The binder covers a largely loop-built surface of the outer membrane lipoprotein Blc from Neisseriaceae, where aromatic, aliphatic and proline side chains lie among polar and charged ones. The starting design is a helical minibinder of 73 residues. All structures and binding effects described here are computed, not measured.

Target: MKFKLSVFLGLALTAMIARGSESSDLQTVERVDVARYMGTWYEIARLPMPFQKQCAADVTATYTLNADTTIKVVNRCRQADGSWSEAEGLARAQNESNSKLKVSFLPKVLRWLPVGKAPYWIMALDEEYENVMVGQPDRKYLWLLSRQPHMDEETYQSYLTQAKSQGYDLSNLIRTRHH

Starting design: ESLREEMERQVEEVKEAFRDKLAQGADKEELIDQLEAGLEEIDAFKEENPEVAEFMELLREAIEESLEYLREQ

A model of the two together, with the target as the first chain:
């Protein structure tokens, strides 16, 4: 069935106006020391993520800096049957302050495609690099990560407040279990 | 919008990126080689990453369609 041009044109204009008025100014930290950011992070909480549906517990991300300044990403989680799921990806900083990155989990030969890349924006990071909050400009996904399999409640609540103040809806936030 | 609608939109971007590379003078045989290598890797990638299998299958279909187009040129 063909869509009538006059109706389509009117809907497109409304969408453009609405999109132009909606802020994409998700705030990030001023600067990240990439070397200090490397290593293993435990997921403390997340918004539901389709590619993590299999993850029941013990979610971690491990970052290793490559010689070419890209970052090897290894995500692991325990599935409901007790087995492990693991995915390897590649991240690259998009700005000089290293606060905005993109991550791809596509096979190497396909990474030139304009798909399968996710924004990784560091919204909060404490001075000791012990706790971090990561989001995306569209506010669909959010992760709270820590160097330990737990996060002190004061920091946790502060991160939730920050996310809400920036337009996140946290009603479906998942607290991640660690054994 | 649904997760499937987002995946279908990304698949259309693949086809567009393809036509753009050709318009920029990309070597047709080199593109075919890259896409064929990509198809082989998709099967292994789906096995290692079952959580993205649906997206990878949609991507496989777009690559196969693009290969048919290239081979007809």
């Amino acid at each position: 069935m063909k869509f009538k041009l006059s109706v389509f044109l009117g809907l497109a204009l409304t969408a453009m106006i609405a999109r132009g008025s909606e802020s994409s100014d998700l705030q990030t930290v001023e600067r990240v020391d990439v070397a200090r950011y490397m290593g293993t992070w435990y997921e403390i909480a997340r918004l539901p993520m389709p590619f993590q549906k299999q993850c029941a517990a013990d979610v971690t991300a491990t970052y290793t800096l490559n010689a070419d300044t890209t970052i090897k990403v290894v995500n692991r989680c325990r599935q409901a049957d007790g087995s492990w799921s693991e995915a390897e990806g590649l991240a690259r900083a998009q700005n000089e302050s290293n606060s905005k990155l993109k991550v791809s989990f596509l096979p190497k030969v396909l990474r030139w495609l304009p798909v399968g890349k996710a924004p990784y924006w560091i919204m909060a990071l404490d001075e000791e690099y012990e706790n971090v909050m990561v989001g995306q400009p569209d506010r669909k996904y959010l992760w709270l990560l820590s160097r330990q399999p737990h996060m002190d409640e004061e920091t946790y609540q502060s991160y939730l407040t920050q996310a809400k103040s920036q337009g996140y809806d946290l009603s479906n936030l998942i607290r991640t279990r660690h054994h | 919008e649904s997760l499937r609608e987002e995946m279908e939109r990304q698949v259309e971007e693949v086809k567009e990126a393809f036509r753009d590379k050709l318009a920029q003078g990309a070597d047709k045989e080199e593109l075919i080689d890259q896409l064929e290598a990509g198809l082989e890797e998709i099967d292994a990638f789906k096995e290692e990453n079952p959580e993205v299998a649906e997206f990878m299958e949609l991507l496989r279909e777009a690559i196969e369609e693009s290969l048919e187009y290239l081979r007809e040129q």

## Round 1: Q10E

Relative to the starting design, Q10E is predicted to bind better. The start has no reliable pose, whereas the mutant settles with Glu10, in helix 1, against the target's Thr14 and Val115. The mutation adds a negative charge at nearly constant size, though these contacts do not explain why that helps. This design becomes the template.

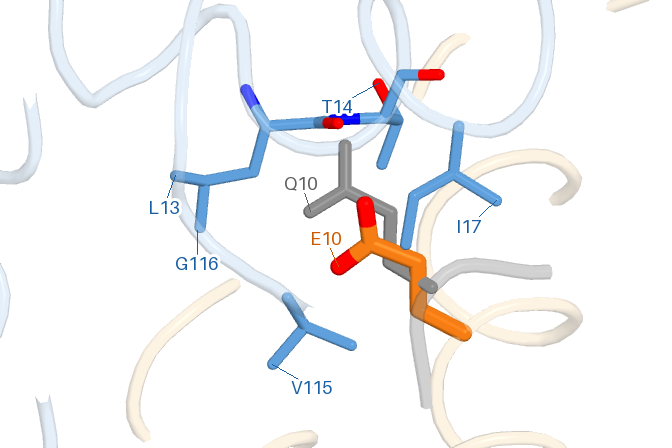
Q10E near the target's Thr14, Val115 and Gly116, with the old side chain gray, the new one orange and target residues blue. The close-ups each come from a single predicted structure, whose polar contacts are dashed; the text follows the consensus of the predictions, so the two can differ.

## Round 2: K21E/E41W/M56V

With K21E/E41W/M56V, the binder is predicted to bind far more weakly than the template. Lys21 in helix 1 normally rests on the target's Trp112, while Glu41 in helix 2 and Met56 in helix 3 meet its Pro107. The mutant cannot be placed reliably. Charge reversal, added bulk or lost reach could each be responsible.

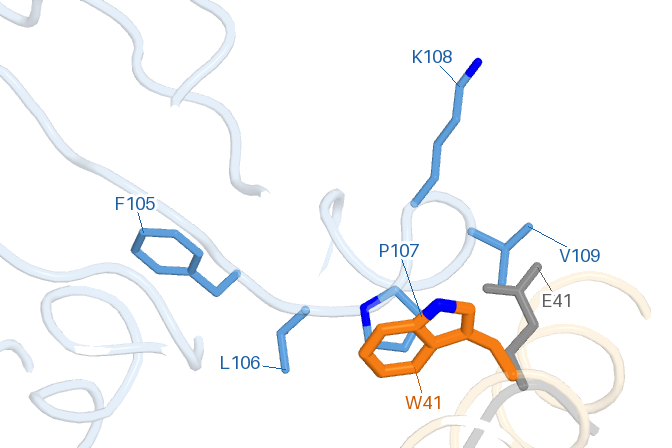
E41W beside the target's Leu106, Pro107 and Val109.

## Round 3: E6N/E51R/L59Y

The E6N/E51R/L59Y substitutions reduce predicted affinity, and no dependable pose remains. Neutral asparagine cannot keep the salt bridge from Glu6, in helix 1, to the target's Arg19, which may account for some of the loss. The binder's loop residue Glu51 and helix 3 residue Leu59 make only glancing contacts in the template.

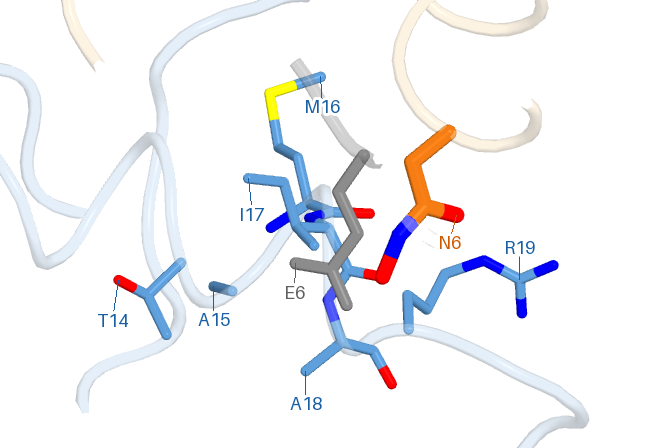
E6N near the target's Met16, Ile17 and Arg19.

## Round 4: V52A

Compared with the template, V52A is expected to bind about equally well. In the binder's loop, Val52 lies against the target's Phe51; after a shift in pose, the smaller alanine meets its Leu9 instead. The binder's Leu31 and Gln34 lose contacts with the target's Trp112. The rearrangement brings no clear benefit, so Val52 stays.

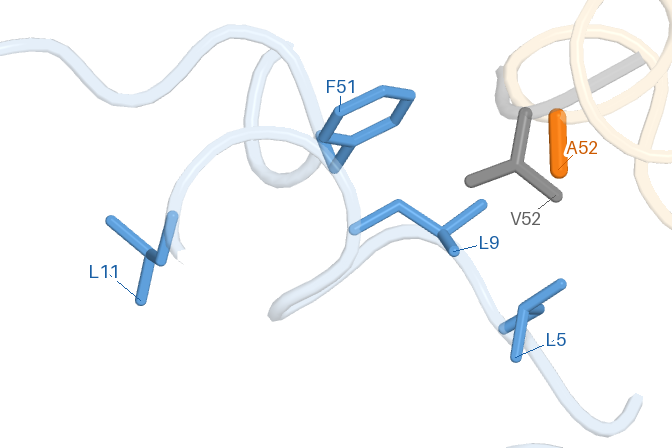
V52A with the target's Leu9 and Phe51.

## Round 5: E13D/N49K/L59M

The E13D/N49K/L59M binder is modelled as binding more weakly, with no settled pose. In the template, Glu13 in helix 1 has no stable partner, loop residue Asn49 skims the target's Ser6 and Glu86, and Leu59 grazes a group of target leucines. Such light contacts do not explain the loss.

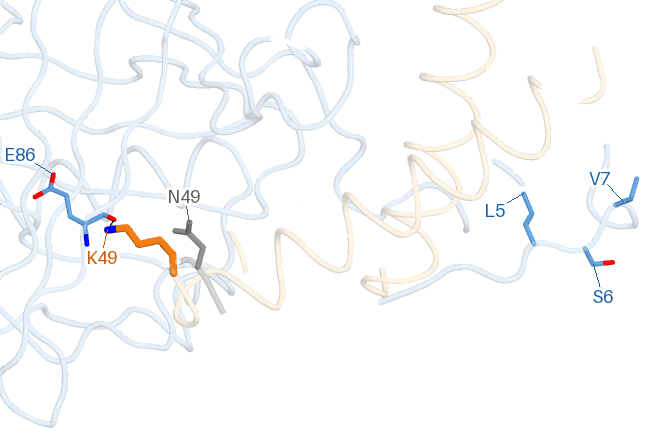
N49K near the target's Leu5, Ser6, Val7 and Glu86.

## Round 6: E13H

The E13H substitution is roughly neutral for predicted affinity. Where glutamate has no lasting contact, histidine just brushes the target's Pro114 and Val115. The position seems to lie at the rim of the interface, and the template is unchanged.

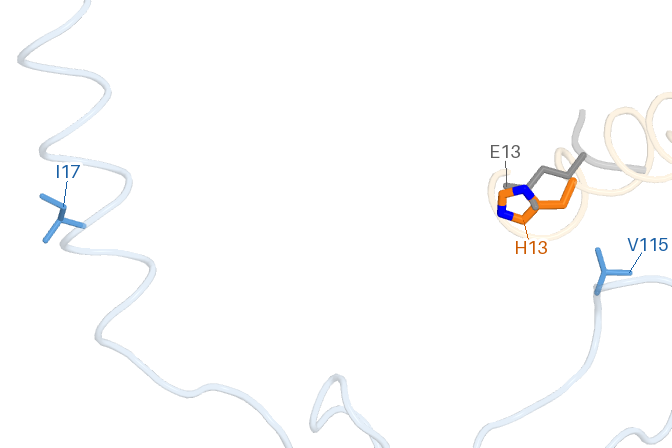
E13H beside the target's Ile17 and Val115.

## Round 7: R9K/E41D

Relative to the template, R9K/E41D is predicted to bind worse, and its placement becomes uncertain. Arg9 in helix 1 has no regular target contact, but Glu41 lies against the target's Pro107. Both mutations preserve charge, so side-chain shape may matter: aspartate has less reach and suits a helix less well.

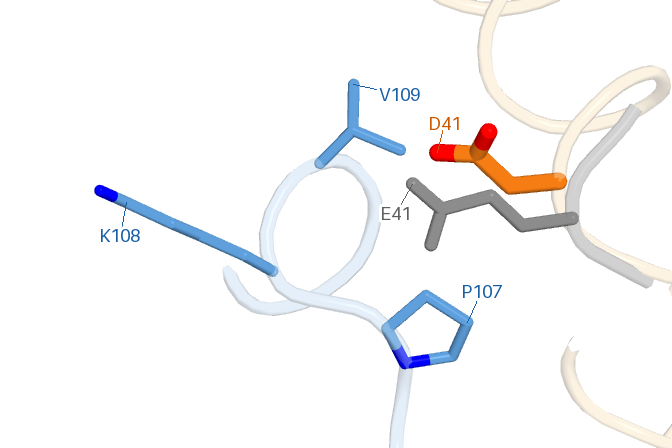
E41D near the target's Pro107, Lys108 and Val109.

## Round 8: Q34K

With Q34K, the binder is expected to bind more strongly. Gln34 in helix 2 both touches and hydrogen-bonds to the target's Trp112. Lysine keeps only the packing, plausibly because its long, cationic side chain suits an aromatic ring. As the pose shifts, the binder's Leu35 also reaches that tryptophan, while Glu41 and Ile42 loosen from the target's Pro107 and Leu110. Q34K joins the template.

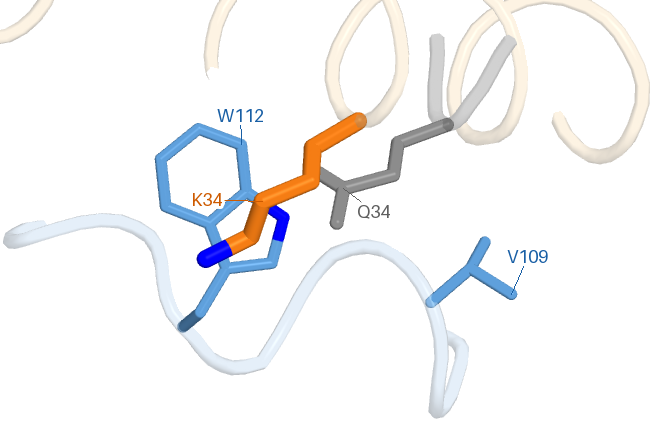
Q34K with the target's Val109 and Trp112.

## Round 9: F55Q/L59K

The F55Q/L59K substitutions sharply reduce predicted affinity and leave no credible pose. In the template's helix 3, Phe55 sits against the target's Leu13 and Met16, and Leu59 lightly touches its Leu110, Leu113 and Val115. Polar replacements probably suit these greasy surroundings poorly and may also weaken the binder's core.

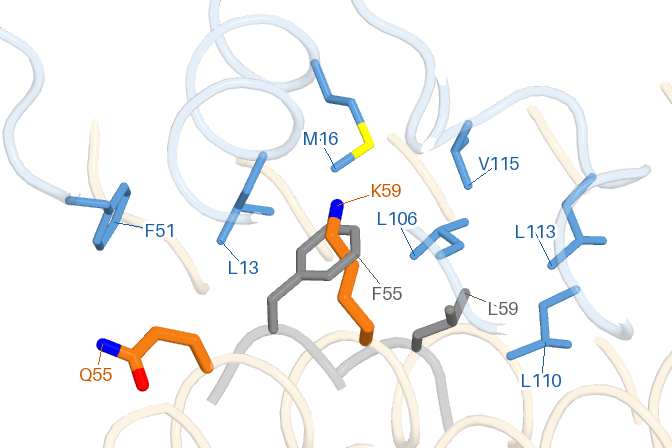
F55Q/L59K among the target's Leu13, Met16, Leu110, Leu113 and Val115.

## Round 10: E10R/L31E/I42P

Against the template, E10R/L31E/I42P is predicted to bind far worse, with no reliable placement. Glu10 by now forms a salt bridge with the target's Arg19 and a hydrogen bond to its Gly116 backbone, both ill suited to arginine. In helix 2, L31E puts a charge where leucine meets the target's Trp112, and proline at 42 may break the helix. Any of these could do the damage.

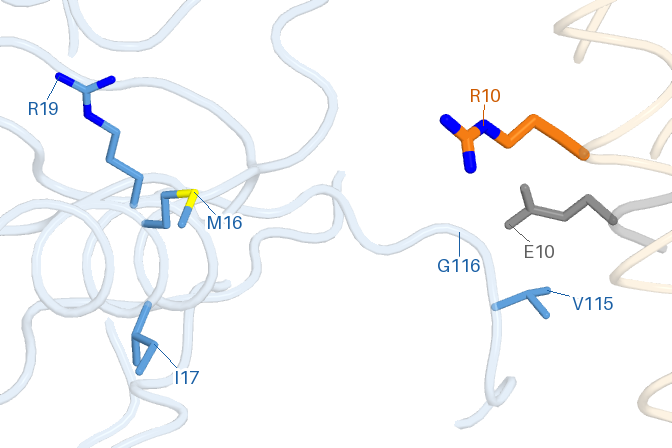
E10R near the target's Arg19, Val115 and Gly116.

## Round 11: I42Y

The I42Y binder is modelled as binding much more weakly and has no clear pose. Ile42 only grazes the target's Leu110, yet this single mutation is enough. The position may need a compact, nonpolar residue that supports the helices, which would fit the proline variant too.

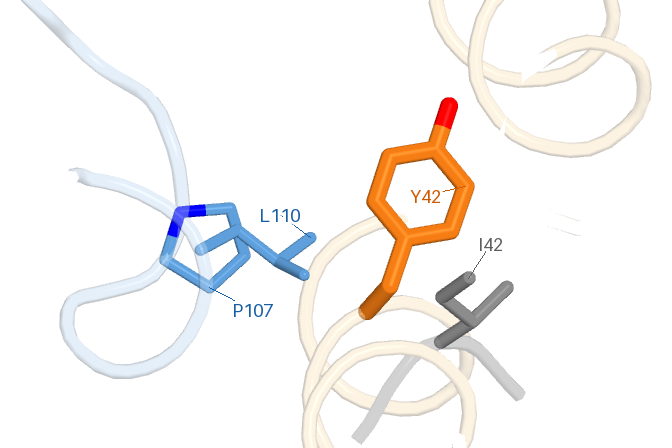
I42Y beside the target's Pro107 and Leu110.

## Round 12: E13H/N49H

The E13H/N49H substitutions enhance predicted affinity. The pose shifts: His49 rests on the target's strand residue Ala87, whereas Asn49 meets its Ser6, and the binder's Glu51 gains contact with the target's Gln54. His13 has no steady partner. Round 6 hints that the ring at 49 matters more, but it used a different template. Both mutations are carried forward.

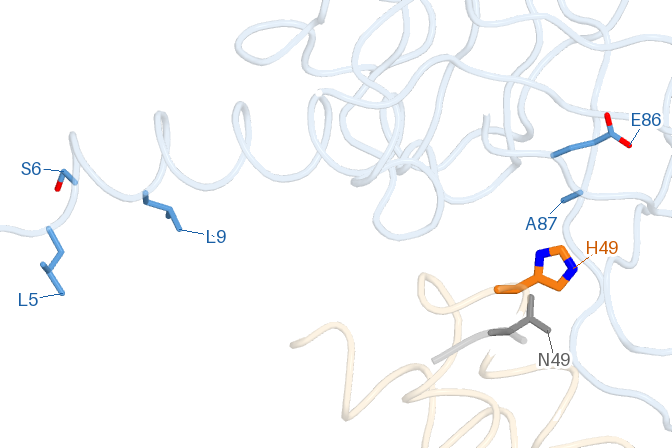
N49H with the target's Ser6, Glu86 and Ala87.

## Round 13: E10L/K34T

Relative to the template, E10L/K34T is expected to bind far worse. Leu10 still meets the target's Val115 but cannot keep glutamate's hydrogen bond to the Gly116 backbone. The short Thr34 hardly reaches the target's Trp112. In the shifted pose, new contacts apparently fail to offset these losses and those at the binder's Leu3, Val14 and Phe18.

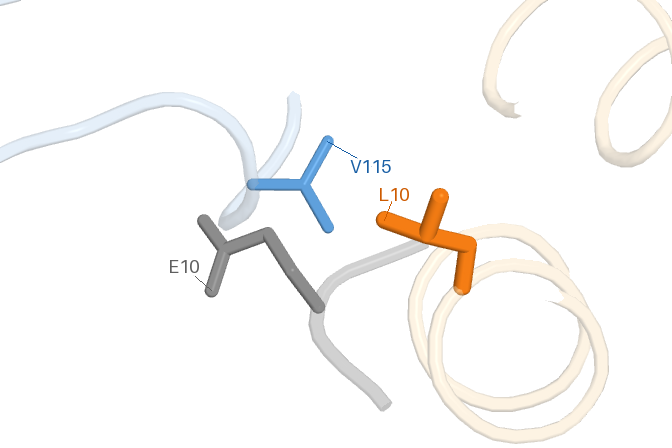
E10L beside the target's Val115.

## Round 14: E10V/H13W

With E10V/H13W, the binder is predicted to bind more weakly. Trp13 gains packing on the target's Pro114, but the pose moves and the binder's Leu3, Val14 and Ala17 lose contacts. Valine, like leucine, touches the target's Val115 without the backbone hydrogen bond, suggesting that hydrophobic contact alone is insufficient at position 10.

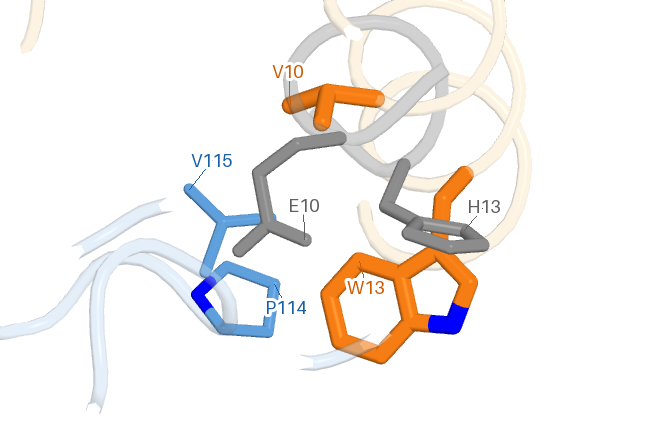
E10V/H13W with the target's Pro114 and Val115.

## Round 15: E6M/H13A/H49S

The E6M/H13A/H49S substitutions greatly reduce predicted affinity. Met6 trades a salt bridge, now with the target's Lys140, for contact with its Ile17. Ser49 loses the target's Ala87, and Ala13 merely skims its Val115. The pose shifts, giving Glu41 hydrogen bonds to the target's backbone but costing packing at the binder's Glu10, Leu35 and Phe45, evidently a poor exchange.

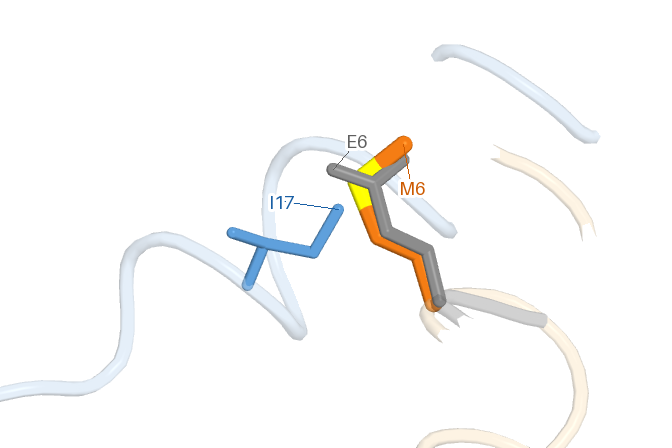
E6M beside the target's Ile17.

## Round 16: E12S/F18V/A37V

Compared with the template, E12S/F18V/A37V is predicted to bind better. In helix 1, position 12 has no steady contact either way, and Val18 gives up most of phenylalanine's packing on the target's Trp112 and Leu113. In helix 2, Val37 meets the target's Val109 more fully than alanine does. The binder's Val14, Glu41 and Ile42 gain contacts while Phe45 loses one, so the benefit may be a better overall fit. All three mutations are kept.

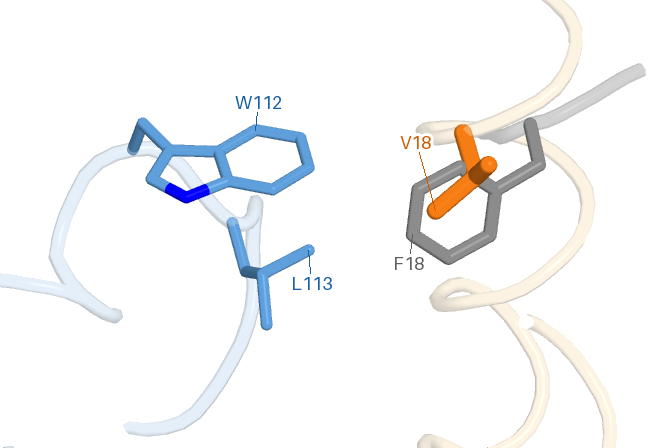
F18V with the target's Trp112 and Leu113.

## Round 17: A17G/E41Q

The A17G/E41Q binder is expected to bind more strongly. Gly17 in helix 1 eases off the target's Pro114, and Gln41, uncharged but as long as glutamate, only brushes its Pro107 and Val109. The binder's Val18, Leu35 and Phe45 gain packing on the target's Trp112, Leu113 and Leu106, respectively, while Glu6, Ile42 and Met56 lose some. Lighter contact at the mutated sites may let their neighbours seat better. Both mutations are retained.

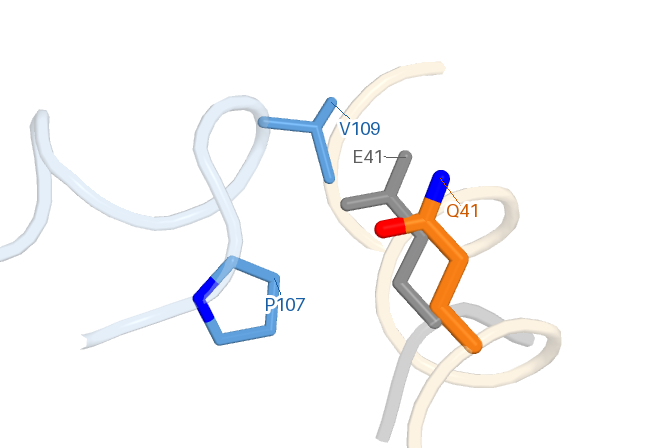
E41Q near the target's Pro107 and Val109.

## What the target wants

The round 17 design is the best overall, with a confidently modelled interface and far better predicted binding than the start.

Final design: ESLREEMEREVSHVKEGVRDKLAQGADKEELIDKLEVGLEQIDAFKEEHPEVAEFMELLREAIEESLEYLREQ

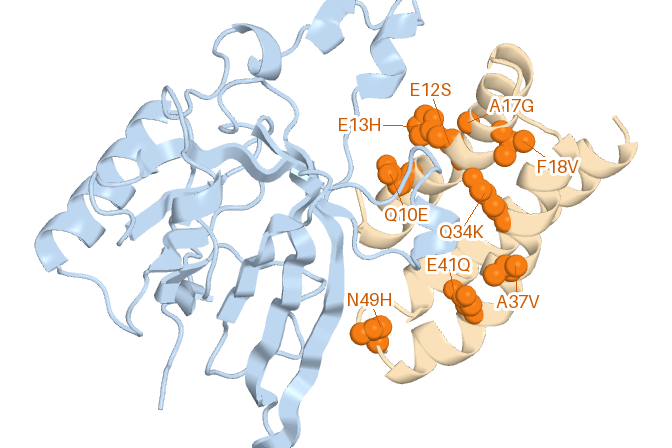
The final complex, with the target pale blue, the binder pale orange and side chains that differ from the start as orange spheres.

The predictions favor a binder that wraps the target's hydrophobic stretch from Leu106 to Val115. The target's Trp112 is central, surrounded by the aliphatic Val18, Leu31 and Leu35 and the long side chains of Lys21 and Lys34. The binder's Val14, Val37, Phe45, Met56 and Ile63 cover the rest of this stretch with nonpolar side chains.

At the edges, the models favor glutamate at binder position 10, which accepts a hydrogen bond from the target's Gly116 backbone, and at position 6, which pairs with its Lys140. The binder's Leu3, Glu51 and Val52 cover the target's loop around Pro50 and Phe51, and His49 reaches its Ala87.

The predictions argue against tyrosine at binder position 42. With less certainty, because the mutations came in groups, they also discourage removing the charges at 6 and 10, shortening Lys34, placing polar residues at 31, 55 or 59, and putting proline in helix 2. Extra bulk is no guarantee of improvement: the favored design has valine at 18 and glycine at 17, both smaller than the residues they replace.